# Fitting a nanobody to the strands of a DUF4873 protein

How does a binder grip a surface where greasy side chains, acidic side chains and exposed backbone lie side by side? Each asks for different chemistry: a close-fitting nonpolar partner, a counter-charge, or a well-aligned hydrogen bond. That was the problem posed by this site on a DUF4873 domain-containing protein from Mycobacteriaceae.

The target sequence was: MSEHGTDDDIFDGTAVITAGEFTTESRVRLIGFFNPLDGKFHWQGTIYAKPEGGELRGGTQVIIAVGDTSAQGRITEQTPWGHFSVAGVGAPPYPLSEIELDVAN

The starting nanobody was: QVQLVESGGGVVQTGDSLMLSCTVSGHISNIFLMGWFRQTPRKQREFVAAILVRTGFPIYGNSVKGRFTVSRDNAKNMVYLRMNSLKPEDTAVYFCAVDKTTGVYAGDLKAYKYWGQGTQVTVSS

Modelled complex:
Amino acid sequence: MSEHGTDDDIFDGTAVITAGEFTTESRVRLIGFFNPLDGKFHWQGTIYAKPEGGELRGGTQVIIAVGDTSAQGRITEQTPWGHFSVAGVGAPPYPLSEIELDVAN
Amino acid sequence: QVQLVESGGGVVQTGDSLMLSCTVSGHISNIFLMGWFRQTPRKQREFVAAILVRTGFPIYGNSVKGRFTVSRDNAKNMVYLRMNSLKPEDTAVYFCAVDKTTGVYAGDLKAYKYWGQGTQVTVSS
Repeated sequence: MSEHGTDDDIFDGTAVITAGEFTTESRVRLIGFFNPLDGKFHWQGTIYAKPEGGELRGGTQVIIAVGDTSAQGRITEQTPWGHFSVAGVGAPPYPLSEIELDVAN
Repeated sequence: QVQLVESGGGVVQTGDSLMLSCTVSGHISNIFLMGWFRQTPRKQREFVAAILVRTGFPIYGNSVKGRFTVSRDNAKNMVYLRMNSLKPEDTAVYFCAVDKTTGVYAGDLKAYKYWGQGTQVTVSS
């Protein structure tokens, strides 16, 4: 599987994470790629919140929102430091400003 | 000082719709969560719905899911609760509440620091 070095499209900032009734602000670090095999954008990364009650356990569906943009993801694992890995398919929760610039004029 | 004022309550018939409003005034910034709760005599306050103020994402209690809609007007610092298909069981005093704290459950009363005085909704059979 070829992973080209497209790390230039990293989002590192504050997001709002919601899982059911639980909601929190957290730093996130997210990166994405267009996957030509399925024709979809894929994104993944880390949620740095450390909730104590198991609200973000593996398999949990979450909504990640950055400003007016949001997307659904799923928690894939918890790291040894108590952070959470998340992944999603489709438009990411962060803006893809380079694509928007390409469509201007 | 922060004030929350609910409005739009009243007496309606079963099956009717009603929209409640909550206005937040005073010196408060960075509101994270705004919730609607309701209370009948002899019962604790029950979670109805909440909205993440910055993103507009709603969270609903099980008893109202599909019938009620929460929305916001950030320009006016207002949040709305539209109640459709009302039943006599929806009769209660409805309160709005807000908080700036994250890492909370939207239905937890302790998640909300500021509360309104409530507005009565009465649904006749």

Every structure and binding effect here came from prediction, so each is a plausible estimate rather than a measurement. Numbering runs sequentially along each chain, without an antibody scheme.

In the starting model, the binder's CDR3 ran along target residues Glu21 to Glu25, making backbone hydrogen bonds. CDR2 covered the target's Val16, Thr18, Ile63 and Ala65, while Phe32 of CDR1 and framework Phe47 added contacts. Each round made substitutions in the binder and was compared with the template, the best design up to then.

## Round 1: Phe57Ile

Phe57Ile was predicted to improve binding. The CDR2 phenylalanine had rested against target Thr18 and Ile63, whereas isoleucine kept only Ile63. A compact, branched side chain may have sat more comfortably on these strands, though the contacts alone did not explain the gain. This variant became the template.

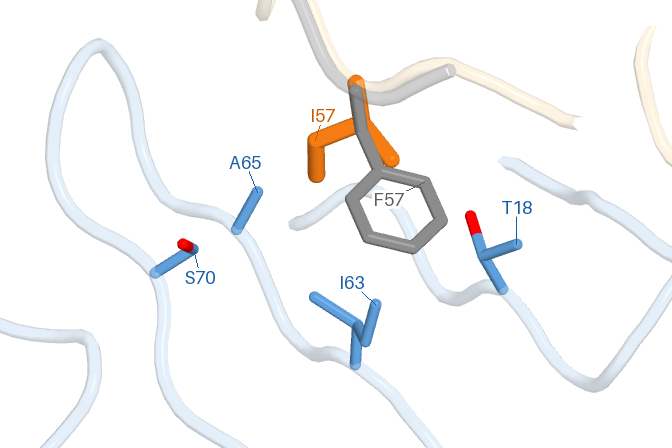
Phe57Ile near target Thr18, Ile63 and Ala65, with the old side chain gray, the new one orange and target residues blue. Only one of the repeated predictions is pictured each time, with dashes for its possible hydrogen bonds; the discussion ignores those that don't recur across predictions.

## Round 2: Gly103Thr

With Gly103Thr, predicted affinity was lower. The CDR3 glycine had hydrogen-bonded through its backbone to target Thr23 and Thr24. Threonine touched Phe22 and Thr24 and bonded to Thr24, but the backbone link to Thr23 disappeared. Binder Thr102 gained a backbone bond to target Glu25, while binder Phe32 lost Thr24. In this template, the exchange apparently cost more than it returned.

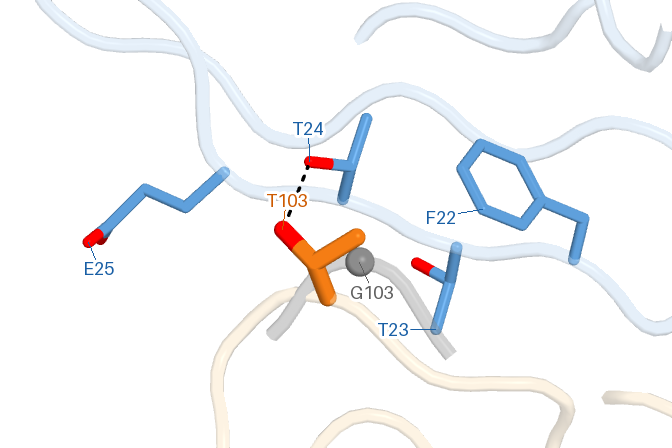
Gly103Thr beside target Phe22, Thr23, Thr24 and Glu25.

## Round 3: Phe32Leu + Ile59Leu + Gly103Tyr + Ala106Tyr

Phe32Leu + Ile59Leu + Gly103Tyr + Ala106Tyr was predicted to be severely damaging. No reliable binding arrangement emerged. The tyrosines replaced small residues whose backbones had bonded to target Thr23, Thr24 and Glu21, so crowding was plausible. However, both leucines also altered side chains that had touched the target, and the blame could not be divided.

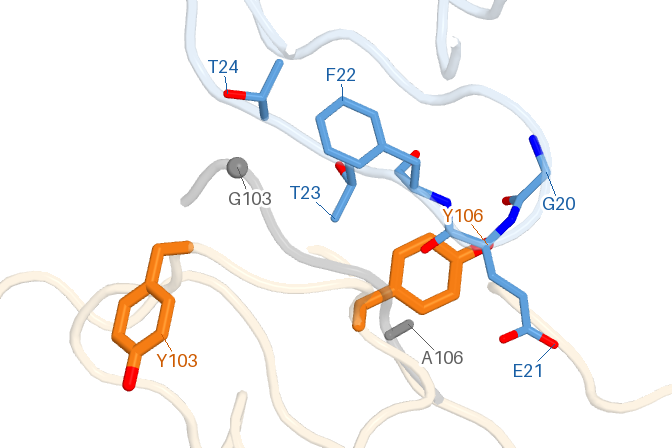
Gly103Tyr and Ala106Tyr laid onto the earlier pose, along target Gly20 to Thr24.

## Round 4: Leu52Pro + Gly103Arg + Tyr105Asp

The modelled interaction became far weaker with Leu52Pro + Gly103Arg + Tyr105Asp, and the binder could not be placed with confidence. Tyr105 had lain against target Glu21, Phe22 and Glu55, where aspartate would face like charges. Proline might have distorted CDR2 over target Val16 and Thr23, and arginine added bulk where CDR3 hugged the strand.

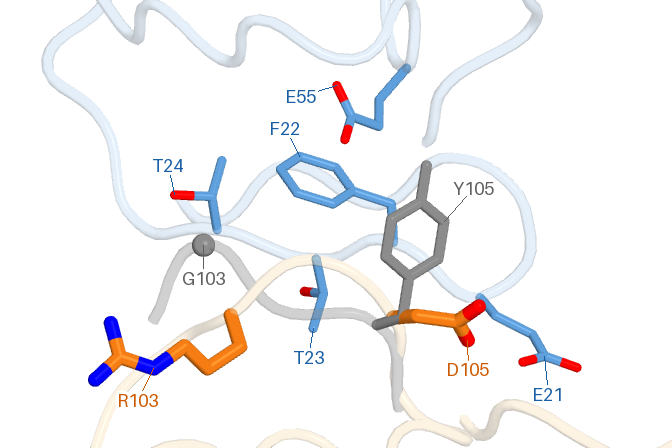
Gly103Arg and Tyr105Asp laid onto the earlier pose, near target Glu21, Phe22, Thr23 and Glu55.

## Round 5: Leu52Arg + Ile59Asp + Gly103Asp

Leu52Arg + Ile59Asp + Gly103Asp was predicted to bind much more weakly, and its position on the target was uncertain. Leu52 had covered target Val16 and Thr23, and Ile59 had met Thr18, Glu21 and Thr23. Burying charges there would probably be costly, and both aspartates approached an already acidic stretch. The template stayed.

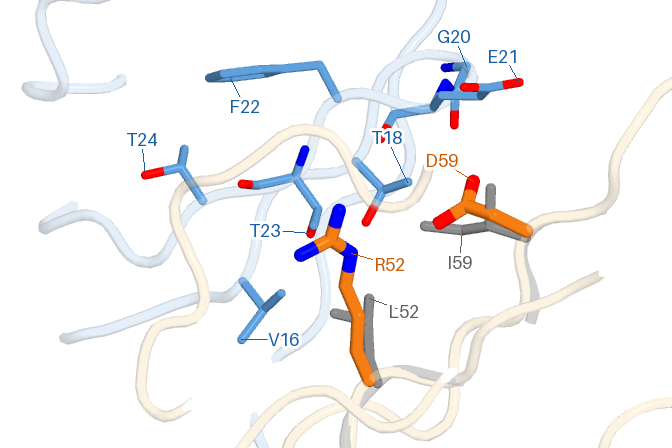
Ile59Asp and Leu52Arg laid onto the earlier pose, near target Val16, Thr18, Glu21 and Thr23.

## Round 6: Leu52Ile + Thr55Val + Tyr105Arg

Predicted affinity rose with Leu52Ile + Thr55Val + Tyr105Arg. Tyrosine had hydrogen-bonded to target Glu55; arginine formed salt bridges with both Glu21 and Glu55, while giving up Phe22. Ile52 retained target Val16 and Thr23, and Val55 retained Val16 and Ala65, with a methyl replacing a hydroxyl on that nonpolar patch. Binder Ile57 now reached Ala65 too.

Charge pairing was an attractive explanation, but no substitution was isolated. All three entered the template.

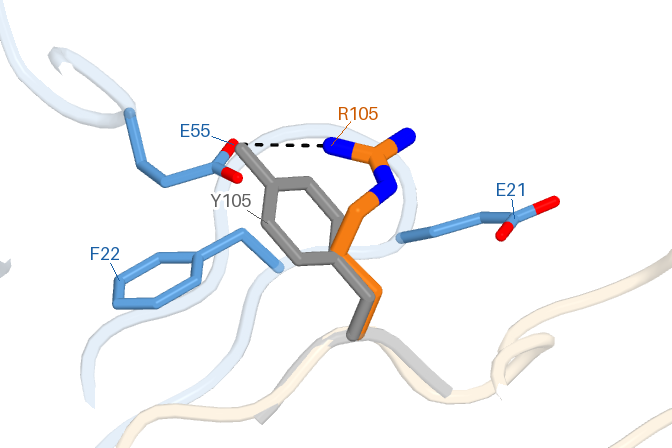
Tyr105Arg with target Glu21, Phe22 and Glu55.

## Round 7: Val55Tyr + Thr102Tyr + Val104Leu + Gly107Lys

Val55Tyr + Thr102Tyr + Val104Leu + Gly107Lys was predicted to impair binding greatly, leaving no dependable model of the complex. Every replacement was larger. Val55 had fitted against target Val16 and Ala65, Thr102 against Thr24 and Glu25, and the backbones of Val104 and Gly107 had bonded to Thr23 and Glu21. Perhaps such close approaches left too little room.

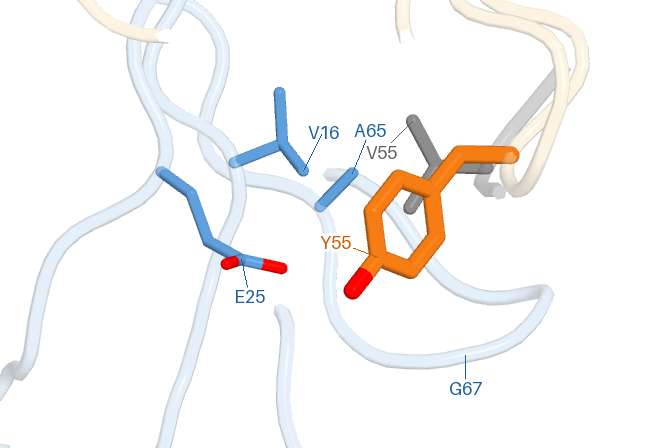
Val55Tyr near target Val16, Glu25, Ala65 and Gly67.

## Round 8: Phe32Ser + Ile57Leu + Thr102Ser

The variant Phe32Ser + Ile57Leu + Thr102Ser was predicted to bind more weakly. Phe32 had spanned target Val16, Thr23 and Thr24, whereas serine made no lasting contact. Leu57 traded Ala65 for Thr18 and Ile63. Ser102 bonded to the Glu25 backbone but lost threonine's packing, and binder Gly103 lost its bond to Thr24. Reduced nonpolar coverage was a likely contributor.

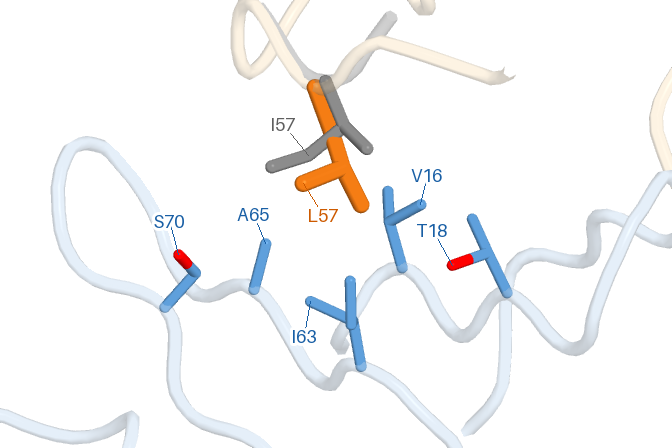
Ile57Leu near target Val16, Thr18, Ile63 and Ala65.

## Round 9: Leu33Phe + Ile52Val + Ile57Phe + Val104Glu

Predicted affinity fell steeply with Leu33Phe + Ile52Val + Ile57Phe + Val104Glu, and no convincing pose remained. Leu33 had only grazed target Thr23, so a ring there was a new demand on space. Valine shortened the side chain covering Val16 and Thr23, and Phe57 undid round 1. Glutamate added negative charge at a backbone partner of Thr23. Any of these could have contributed.

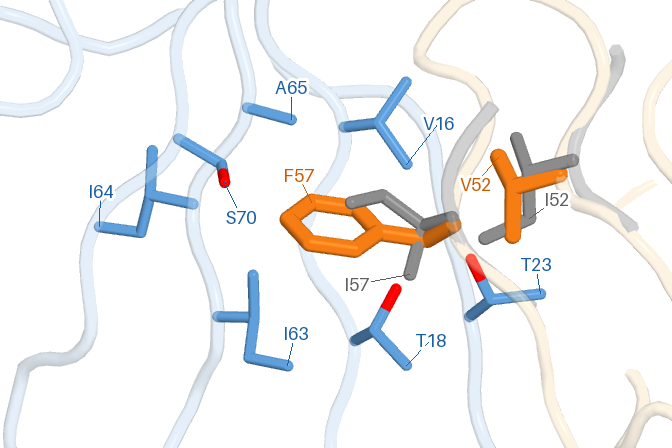
Ile57Phe and Ile52Val laid onto the earlier pose, near target Val16, Thr18, Thr23, Ile63 and Ala65.

## Round 10: Ile52Leu + Arg54Lys + Val55Asn

Ile52Leu + Arg54Lys + Val55Asn weakened the modelled interaction. Yet Leu52 kept target Val16 and Thr23, Lys54 kept the salt bridge to Glu25, and Asn55 kept Val16 and Ala65 while adding a hydrogen bond to the Gly67 backbone. The contacts therefore offered no clear cause. Possibly the new bond did not repay stripping water from an amide on a nonpolar patch.

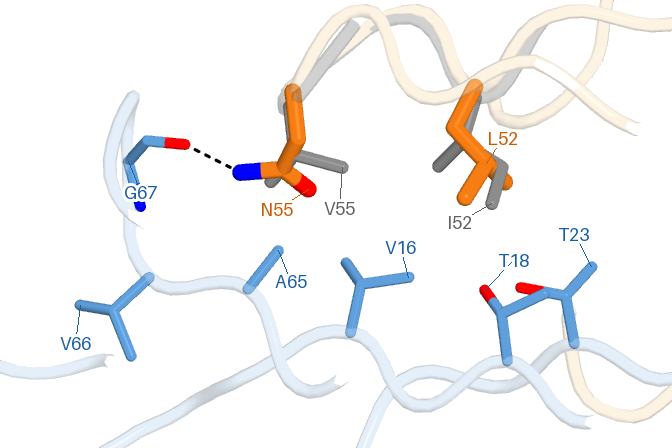
Val55Asn and Ile52Leu near target Val16, Thr23, Ala65 and Gly67.

## Round 11: Asn30Gly + Arg54Lys + Asp99Ser + Gly103Thr

Asn30Gly + Arg54Lys + Asp99Ser + Gly103Thr was predicted to bind more tightly, and it became the template. Positions 30 and 99 made no persistent target contact before or after, and Lys54 preserved the Glu25 salt bridge. Thr103 again exchanged glycine's backbone bonds for contact with target Phe22 and Thr24 and a hydrogen bond to Thr24. Binder Thr102 swapped its packing for a backbone bond to Glu25, Arg105 gained Phe22, and Phe32 lost Thr24.

Why did this differ from round 2? Threonine now had different neighbours, including Arg105, and removing Asp99 may have eased repulsion from the acidic site. Its partners might even have outweighed a continuing cost.

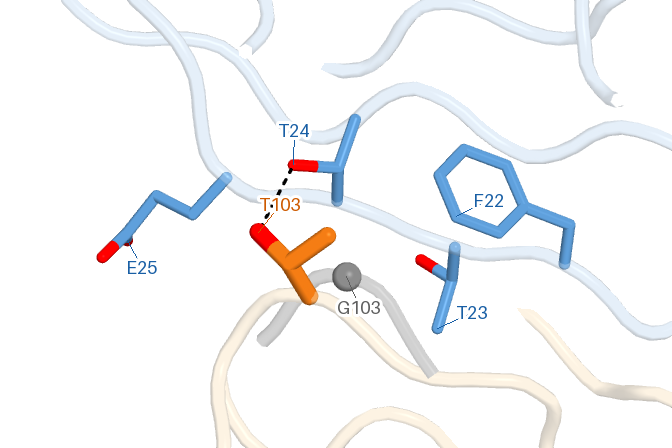
Gly103Thr alongside target Phe22, Thr23, Thr24 and Glu25.

## Round 12: Phe32Asn + Val55Thr + Thr102Lys + Thr103Met

Phe32Asn + Val55Thr + Thr102Lys + Thr103Met was predicted to impair binding. Phe32 had covered target Val16, Thr23 and Glu25; asparagine merely brushed Thr23. Met103 reached Pro51 but lost the hydrogen bond to Thr24. Thr55 and Lys102 preserved their predecessors' contacts, while binder Ile52 gained Thr18 and Ile57 moved from Ala65 to Ile63. As in round 8, losing the ring was a plausible but unproven cause.

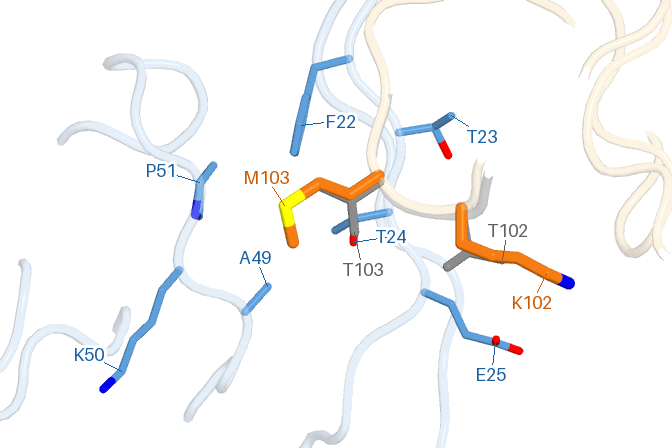
Thr103Met and Thr102Lys near target Phe22, Thr24, Glu25 and Pro51.

## Round 13: Lys54Ser

Lys54Ser was predicted to be tolerated, with essentially no change. The salt bridge to target Glu25 vanished, and serine only skimmed Val16. That bridge evidently contributed little overall, as can happen when water competes for both charges. The template kept lysine.

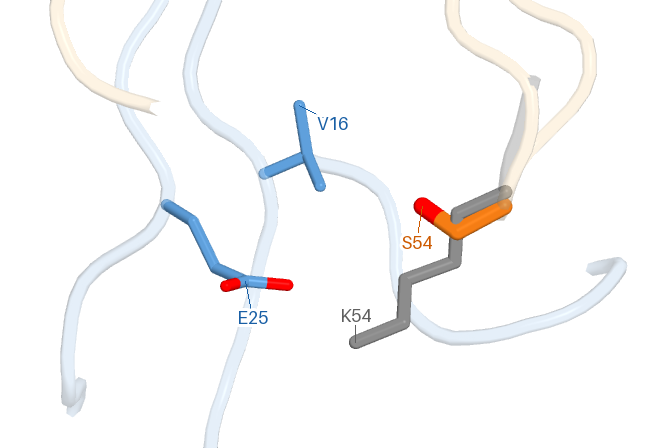
Lys54Ser with target Val16 and Glu25.

## Round 14: Phe32Met + Val55Ile + Ile59Asp + Arg105Gly

With Phe32Met + Val55Ile + Ile59Asp + Arg105Gly, the modelled interaction was much weaker and the docking unreliable. Glycine removed the side chain that had met target Phe22 and paired with Glu55, while Asp59 put an acid beside Glu21. Both looked unfavorable, although the substitutions at 32 and 55 also reshaped the cover over Val16.

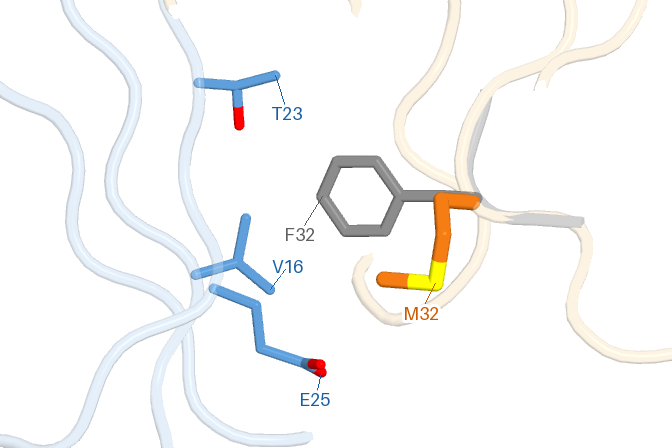
Phe32Met laid onto the earlier pose, near target Val16, Thr23 and Glu25.

## Round 15: Ile52Met + Ile59Val + Thr103Val + Arg105Asp

Ile52Met + Ile59Val + Thr103Val + Arg105Asp had far lower predicted affinity, and the binder shifted to another surface. Met52 and Val59 left the region around target Thr23 for Phe34 and Pro36. Val103 also met Phe34, and Asp105 lightly touched Gly39 and Lys40. Reversing the charge facing Glu55 and removing the hydroxyl beside Thr24 may have undermined the original arrangement.

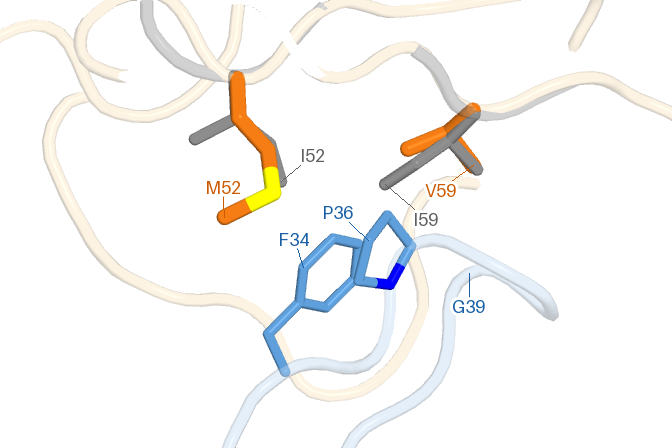
Ile59Val and Ile52Met, with the old binder laid onto the new pose, near target Phe34, Pro36 and Gly39.

## Round 16: Gly30Asn

Gly30Asn left predicted affinity about the same. Neither residue held a contact with the target. This reversal suggested that position 30 had contributed little in round 11, and the template was unchanged.

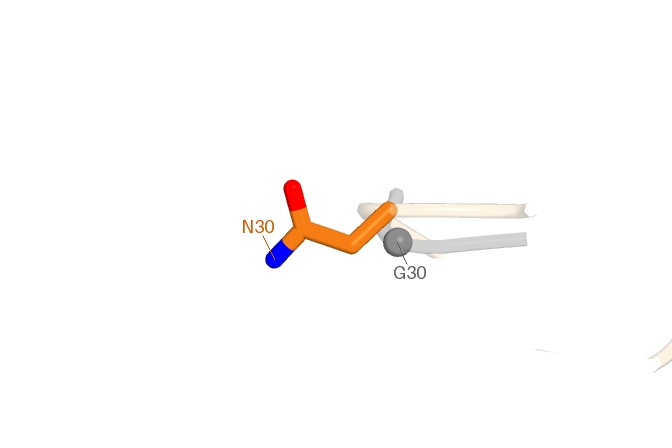
Gly30Asn, with no target residue close enough to be drawn.

## The resulting design and what the site asks for

The best design came from round 11 and carried Asn30Gly + Leu52Ile + Arg54Lys + Thr55Val + Phe57Ile + Asp99Ser + Gly103Thr + Tyr105Arg. It was predicted to bind far more tightly than the start, with a confidently modelled interface.

Its sequence was: QVQLVESGGGVVQTGDSLMLSCTVSGHISGIFLMGWFRQTPRKQREFVAAIIVKVGIPIYGNSVKGRFTVSRDNAKNMVYLRMNSLKPEDTAVYFCAVSKTTTVRAGDLKAYKYWGQGTQVTVSS

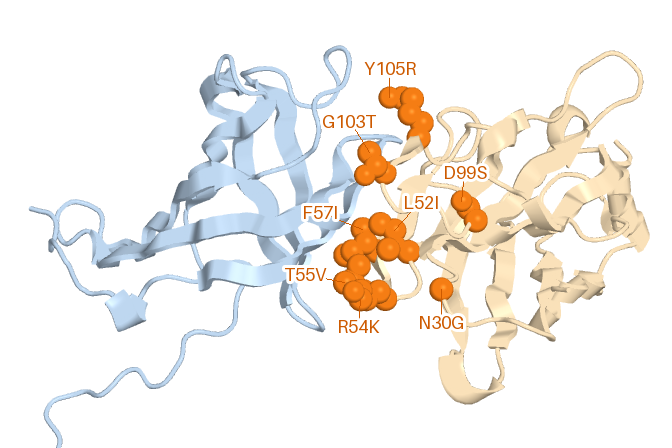
The whole final complex, with the target pale blue, the binder pale orange and side chains that differ from the start as orange spheres.

The predictions favored a CDR3 lying close along target Glu21 to Glu25, with backbone hydrogen bonds from binder positions 102, 104, 106 and 107. They favored arginine at 105, facing target Glu55 and Phe22. Threonine at 103 belonged to the best combination, but was unfavorable when tried alone in an earlier template.

Over target Val16, Thr18, Thr23 and Ala65, they favored branched nonpolar side chains, namely the binder's Ile52, Val55, Ile57 and Ile59, together with the ring of Phe32. Positions 30 and 54 appeared more forgiving.

The things to avoid were acids at 59 or 105, small polar residues at 32, and added bulk along the CDR3 contact. Those cautions came from combined substitutions, so they described patterns in the predictions more securely than the effect of any one residue.